User: A binder at this site must cover exposed aromatic and aliphatic side chains on beta strands while accommodating the charged loops around them. The target is a Chitinophaga outer membrane protein with a beta-barrel domain.

Target: MKKILLLALLFVSMLPTYAQTSIGIIGGYNRTEVHFSNSYSVGYLDKSSASLWRAGLIADHHLWKKIYLQPQLLLNAKGENSKAFDDTRPGYVYFNESISRLLYLELQSNFIFKQQWGKGSFFAGAGPYIGRGIKGRDYDKGYVIIDNQKSDFDTKTDIIFSSKQGEENKAAYQKPYDAGLSFQAGYELQNGLFFNAVYSLGLSNLGYDSEVKVKNNYFGLSVGYFFKKFN

Starting minibinder: DEEEELRELIEVLEEAVENVDKTFNLSLLGRVIYGLIGFGAGDLRIYINKLVDAYDKGDKEKFAKILKKLVKKYKKALEKLQQ

Predicted complex (target, then binder):
Amino acid sequence: MKKILLLALLFVSMLPTYAQTSIGIIGGYNRTEVHFSNSYSVGYLDKSSASLWRAGLIADHHLWKKIYLQPQLLLNAKGENSKAFDDTRPGYVYFNESISRLLYLELQSNFIFKQQWGKGSFFAGAGPYIGRGIKGRDYDKGYVIIDNQKSDFDTKTDIIFSSKQGEENKAAYQKPYDAGLSFQAGYELQNGLFFNAVYSLGLSNLGYDSEVKVKNNYFGLSVGYFFKKFN
Amino acid sequence: DEEEELRELIEVLEEAVENVDKTFNLSLLGRVIYGLIGFGAGDLRIYINKLVDAYDKGDKEKFAKILKKLVKKYKKALEKLQQ
Repeated sequence: MKKILLLALLFVSMLPTYAQTSIGIIGGYNRTEVHFSNSYSVGYLDKSSASLWRAGLIADHHLWKKIYLQPQLLLNAKGENSKAFDDTRPGYVYFNESISRLLYLELQSNFIFKQQWGKGSFFAGAGPYIGRGIKGRDYDKGYVIIDNQKSDFDTKTDIIFSSKQGEENKAAYQKPYDAGLSFQAGYELQNGLFFNAVYSLGLSNLGYDSEVKVKNNYFGLSVGYFFKKFN
Repeated sequence: DEEEELRELIEVLEEAVENVDKTFNLSLLGRVIYGLIGFGAGDLRIYINKLVDAYDKGDKEKFAKILKKLVKKYKKALEKLQQ
């Protein structure tokens, strides 16, 4: 709770002086996945993207010429769906259908180029983001067969966001901050309505094991509206 | 009873550590993994992957190291429940 308030206050304090600033709302669709880089030898992994969402506040502040500074304060839902299956080892079979769902409070600071094109403006830009995990849950369903003995599992596991892997025996842990780069291109109409396509490249490892890299990525589509402009 | 569940899991893991050099086979692997599943261990997928990888490579030392780390974790948790 306090950290959500702090991020909201930081967003407001990042709003520039009142001139040449637009303030709005943004919402969008995320086609998300979690990138695993793994040095362990494991069986087959079939990953699929999840359809999730993001929503929040956006501002465009004119800096100079056609360049704008665009902070965004978002609730950003990330995750993935995956299937793992391994029957390649004698006496061992493993199957797991996994669903991972994460919610971040995220701050972006984007640099945007805007060019008038037609009755509105084309825009494109990029910037860093940082998000704090506020809620997470893993769902795992499957089975293991070892030495002709089968054990099923069907679990719902809460994710605790912590800098250190903690002592809760039945919870999953992830590092609290997701940081990376956001890239976008879109079109803004004269009335303040805009659309974009977004690519988010997670650069921070969410895991605690140097041999397993866990990073969030997504492609997104957004619609938004600048409801107040200061000149 | 979470305390009894922890004791049972710790016993399974410690027995596995003691027998790694003697009987490094599917039965040992199965007892460990089924123990973790039955307990409902967190981060289960990660531990299954690590243990199976070490087993597949015949790396007894790494397999035992993973188990000792888990035993230490669960013993600490058991101590907290007894306070």

How do they meet?

Expert: Binder helix 2 lies against target V144, I146 and F153, helix 3 against target Y40, R89, Y92 and Y94, and the connecting loop beside target N169. These structures and all binding effects are model predictions, so experiments might show otherwise. Each mutant is built from and compared with the incumbent, the best design so far. Edited residues are the binder's, and the partners they touch are the target's.

User: Y34 packs against I146, Q149 and S151 and hydrogen-bonds to the backbone of the first two, while A41 grazes N169 and K170. What do Y34V and A41T do?

Expert: They are predicted to weaken binding. V34 hardly reaches S151, and T41 only brushes N169. Losing the ring's packing is a likely cause, though the edits are not separated.

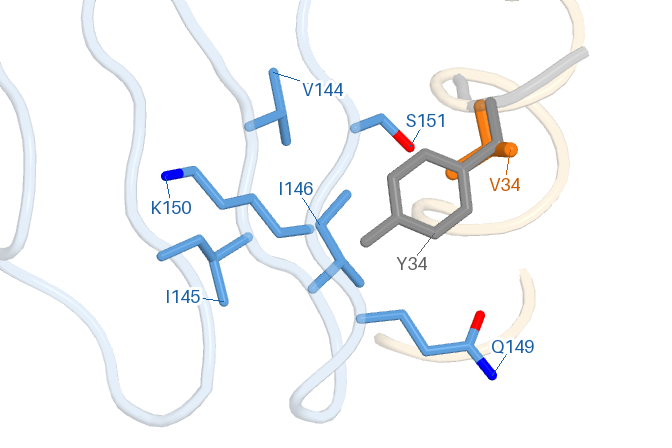
Y34V near target I146, Q149 and S151, with the old side chain gray, the new one orange and target residues blue. Dashes in these pictures mark polar contacts in a single prediction; some don't hold up in repeat predictions, and the text doesn't count them.

User: L26 touches G91, I146 and D147, while D53 meets Y40 and hydrogen-bonds to the S41 backbone. How about L26F with D53E?

Expert: Predicted affinity is lower. F26 rests on G91 and Y92, E53 merely skims S39, and binder K50 leaves target Y40. Either larger side chain may fit less well.

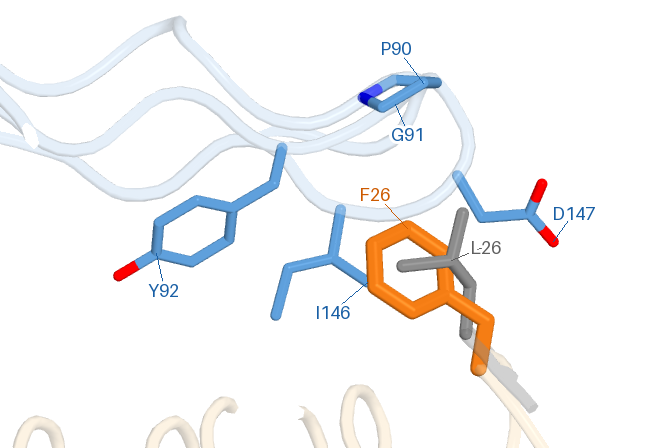
L26F beside target G91, Y92, I146 and D147.

User: G30 grazes I146, and I37 sits against V144, S151 and F153. What happens with G30F and I37V?

Expert: The predicted effect is strongly negative, and no reliable bound arrangement emerges. Phenylalanine might crowd the helix face, or valine underfill the hydrophobic patch, but there are no contacts to judge by.

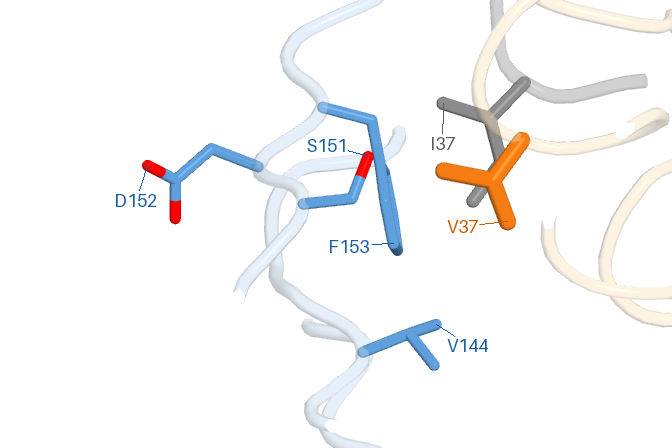
I37V with target V144, S151 and F153.

User: And I37Y at that same patch, with K57L, where the lysine just brushes S39?

Expert: This mutant is predicted to diminish binding greatly. Its placement is also uncertain, so poor room for tyrosine is only a guess.

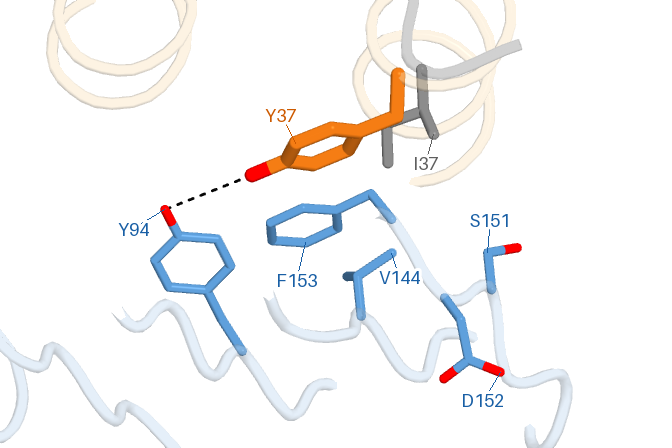
I37Y with target Y94, V144 and F153.

User: K62, on helix 4, forms a salt bridge with E211. What about K62M?

Expert: Predicted affinity is essentially unchanged, so the incumbent stays. Methionine finds no lasting partner, and binder D53 loses its bond to target S41. The bridge probably adds little, as is common for exposed ion pairs.

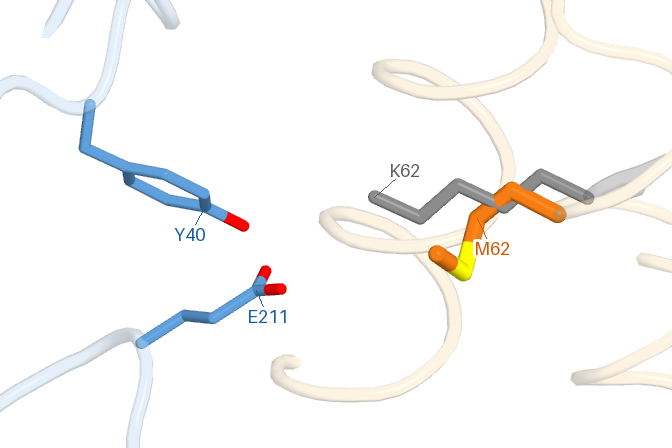
K62M near target Y40 and E211.

User: Loop residue G42 shares a backbone hydrogen bond with N169. How does G42P fare?

Expert: The predicted effect is about neutral, and the edit is not kept. Proline, which lacks an amide hydrogen, packs against N169, K170 and A171 instead, while binder D43 leaves target A172. Gains and losses may cancel.

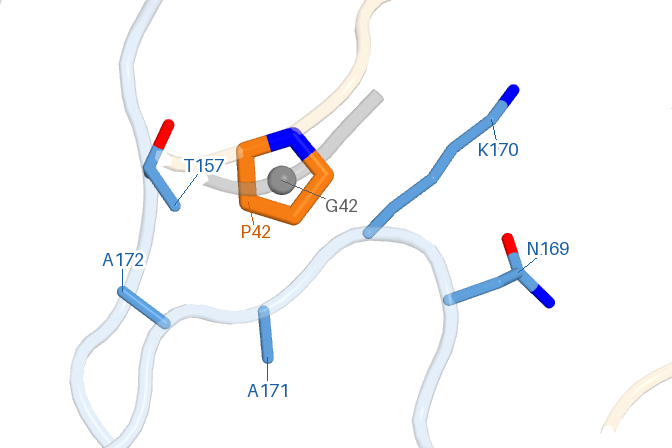
G42P beside target N169, K170 and A171.

User: N49, on helix 3, touches V42. What does N49Y do?

Expert: It is predicted to strengthen binding, and this mutant becomes the incumbent. Y49 lies against Y40 and Y94. Covering those aromatic surfaces may help, at least in this version of the binder.

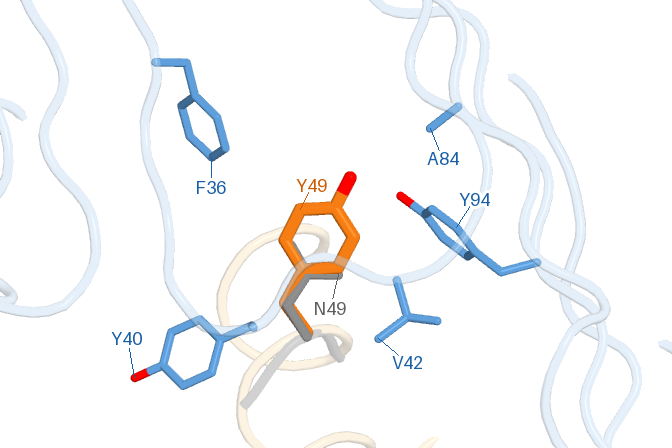
N49Y among target Y40, V42 and Y94.

User: L26 now touches G91 and D147, and L29 rests on I146. What about L26F with L29H?

Expert: Predicted affinity is far lower. F26 reaches I146 and D147, but H29 scarcely meets I146. Polar histidine may suit that aliphatic surface poorly, although L26F, present in an earlier setback too, could contribute.

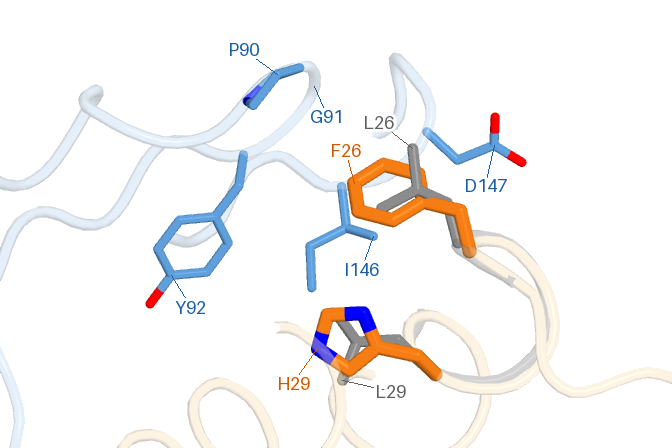
L26F and L29H near target G91, I146 and D147.

User: V52 nestles against R89 and Y92. How does V52I compare?

Expert: It is predicted to weaken binding sharply. I52 keeps Y92 but loses R89, while binder R45 gains a hydrogen bond to target S98. Space may be tight here, though the contacts do not explain so large an effect.

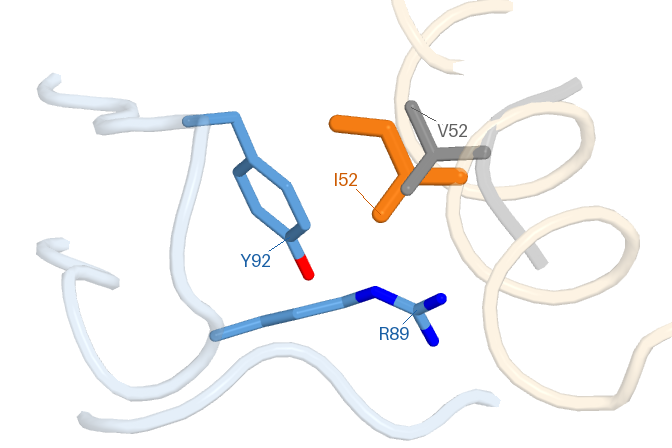
V52I beside target R89 and Y92.

User: Y34 still holds I146, Q149 and S151, and G42 still bonds to N169. What follows from Y34D with G42K?

Expert: The predicted effect is heavily negative. D34 only hydrogen-bonds to S151, while K42 lies along Q165, A171, A172 and Y173. Among several shifts elsewhere, binder F39 loses its backbone bond to target K170. Trading a ring for a charge near hydrophobic I146 may be costly, as may disturbing the loop.

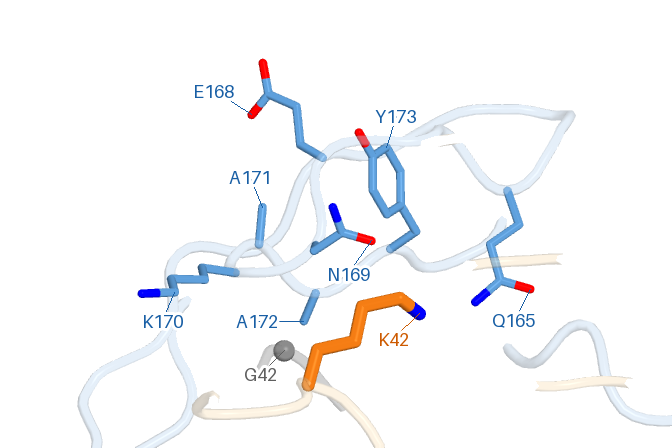
G42K with target Q165, A171, A172 and Y173.

User: Suppose the same tyrosine gets Y34F, together with D56Y, where the aspartate contacts R89 and forms a salt bridge with it?

Expert: The pair is predicted to boost binding and joins N49Y in the incumbent. F34 retains the packing without the hydrogen bonds. Y56 spreads over R89, P90 and Y92 and hydrogen-bonds to the P90 backbone, while binder D53 takes over the bridge to target R89. Broader coverage plausibly helps, but neither edit can be credited alone.

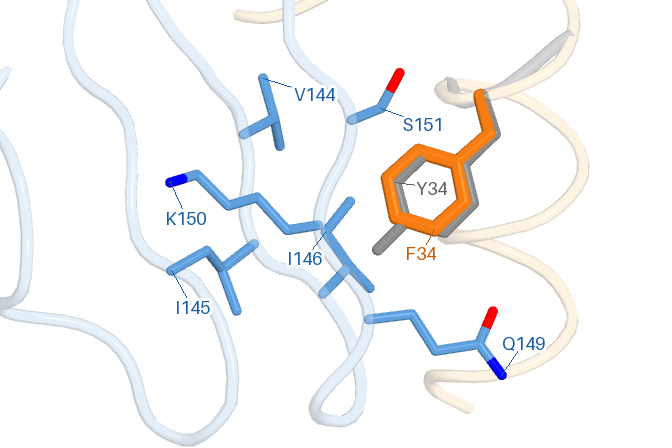
Y34F beside target I146, Q149 and S151.

User: In this incumbent, Y49 touches V42 and Y94. What does Y49A do?

Expert: Predicted binding stays about level, and Y49 is retained. Alanine only skims Y40, so the ring seems dispensable in this background. The contacts do not explain why it helps earlier, though removing asparagine may be part of that gain.

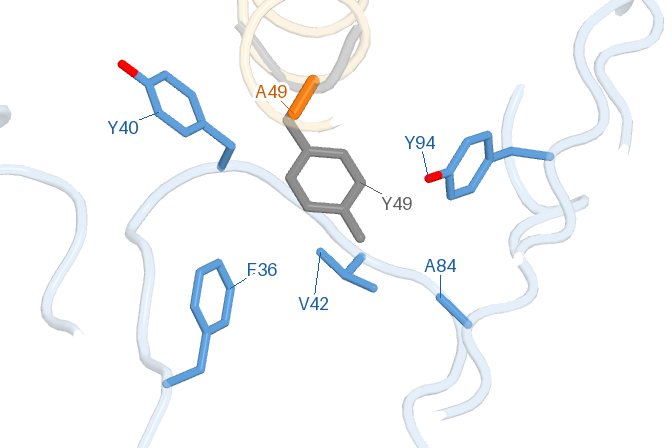
Y49A among target Y40, V42 and Y94.

User: D43 touches A172 and hydrogen-bonds to the Y173 backbone, while D53 meets Y40 and pairs with R89. How about D43W with D53P?

Expert: Together they are predicted to diminish binding. W43 contacts A172 and Q174, and P53 keeps Y40, but both polar links vanish, and binder K50 leaves target Y40. Those losses, or proline straining helix 3, may outweigh the contacts gained elsewhere.

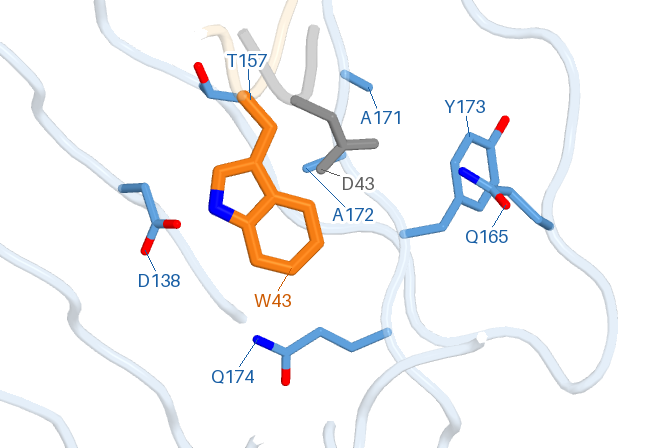
D43W near target A172, Y173 and Q174.

User: With I37 against V144, S151 and F153, and D53 against Y40 and R89, what do I37Q and D53L give?

Expert: Predicted affinity is lower. Q37 keeps V144 and F153, and L53 keeps only Y40. Binder G42, I48 and V52 also lose contacts. A polar amide on a hydrophobic patch and the missing salt bridge are both plausible causes.

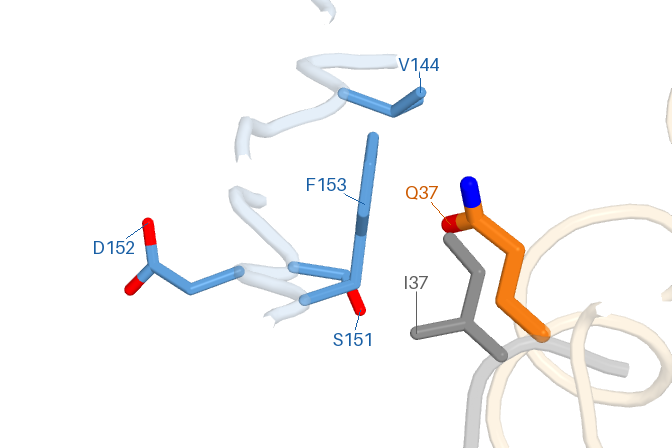
I37Q with target V144, S151 and F153.

User: K50 touches Y40 and forms a salt bridge with D209, while V52 meets R89 and Y92. What about K50V with V52F?

Expert: The predicted effect is negative. V50 retains only Y40 and F52 only Y92, and binder D53 no longer pairs with target R89. Losing both bridges may matter, and the bulkier F52 could be displacing that arginine.

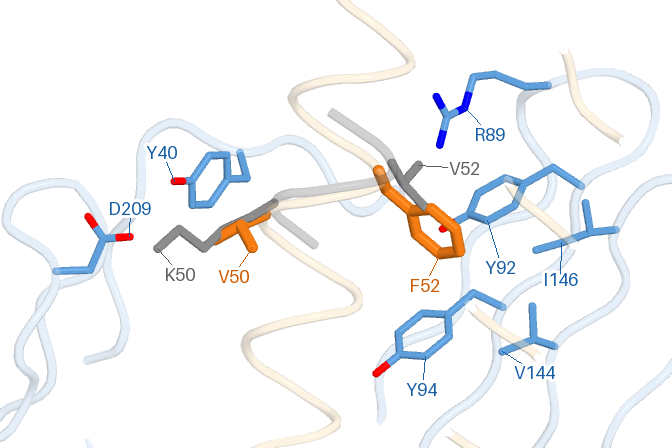
V52F and K50V near target Y40, R89, Y92 and D209.

User: I37 covers V144, S151 and F153, while R45 grazes S82, Y94, N96 and S98. How do I37N and R45L fare?

Expert: This mutant is predicted to weaken binding. N37 hydrogen-bonds to S151 and the D152 backbone, and L45 settles against Y94 and F153. These contacts probably fail to repay the lost isoleucine packing, though either edit could be responsible.

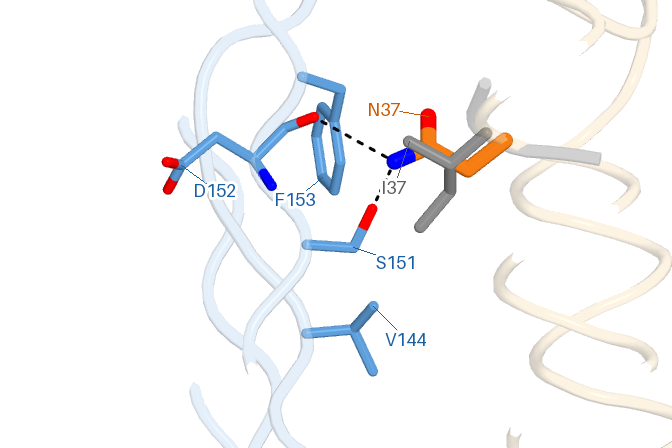
I37N with target V144, S151, D152 and F153.

User: Which design comes out best?

Expert: The incumbent carrying Y34F, N49Y and D56Y does, with a confidently modelled interface and much higher predicted affinity than the start.

Final sequence: DEEEELRELIEVLEEAVENVDKTFNLSLLGRVIFGLIGFGAGDLRIYIYKLVDAYYKGDKEKFAKILKKLVKKYKKALEKLQQ

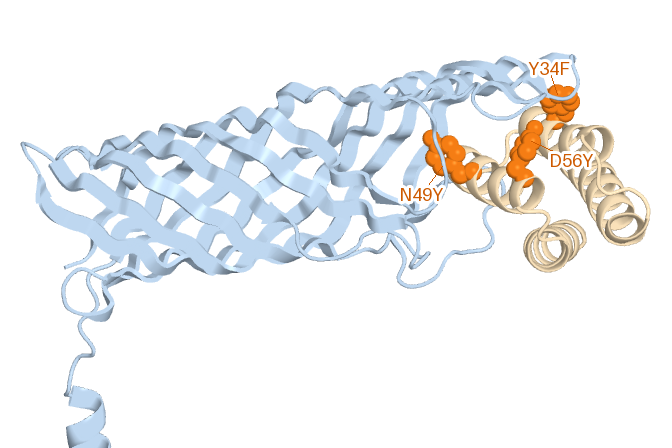
The whole complex, with the target pale blue, the binder pale orange and the Y34F, N49Y and D56Y side chains as orange spheres.

User: What does this target want from a binder?

Expert: On helix 2, the predictions favor hydrophobic cover around target V144, I146 and F153: leucines at 26 and 29, an aromatic ring at 34 and isoleucine at 37. On helix 3, they favor valine at 52 and tyrosine at 56 against target R89 and Y92, with binder D53 and K50 pairing with target R89 and D209. Binder position 49 accepts tyrosine or alanine, and the charge at 62 appears optional.

The predictions argue against enlarging binder 52 and, less certainly because the evidence comes from paired edits, against extra bulk at 26, 30 or 37, polar groups at 29 or 37, removing the ring at 34, and giving up the helix 3 salt bridges.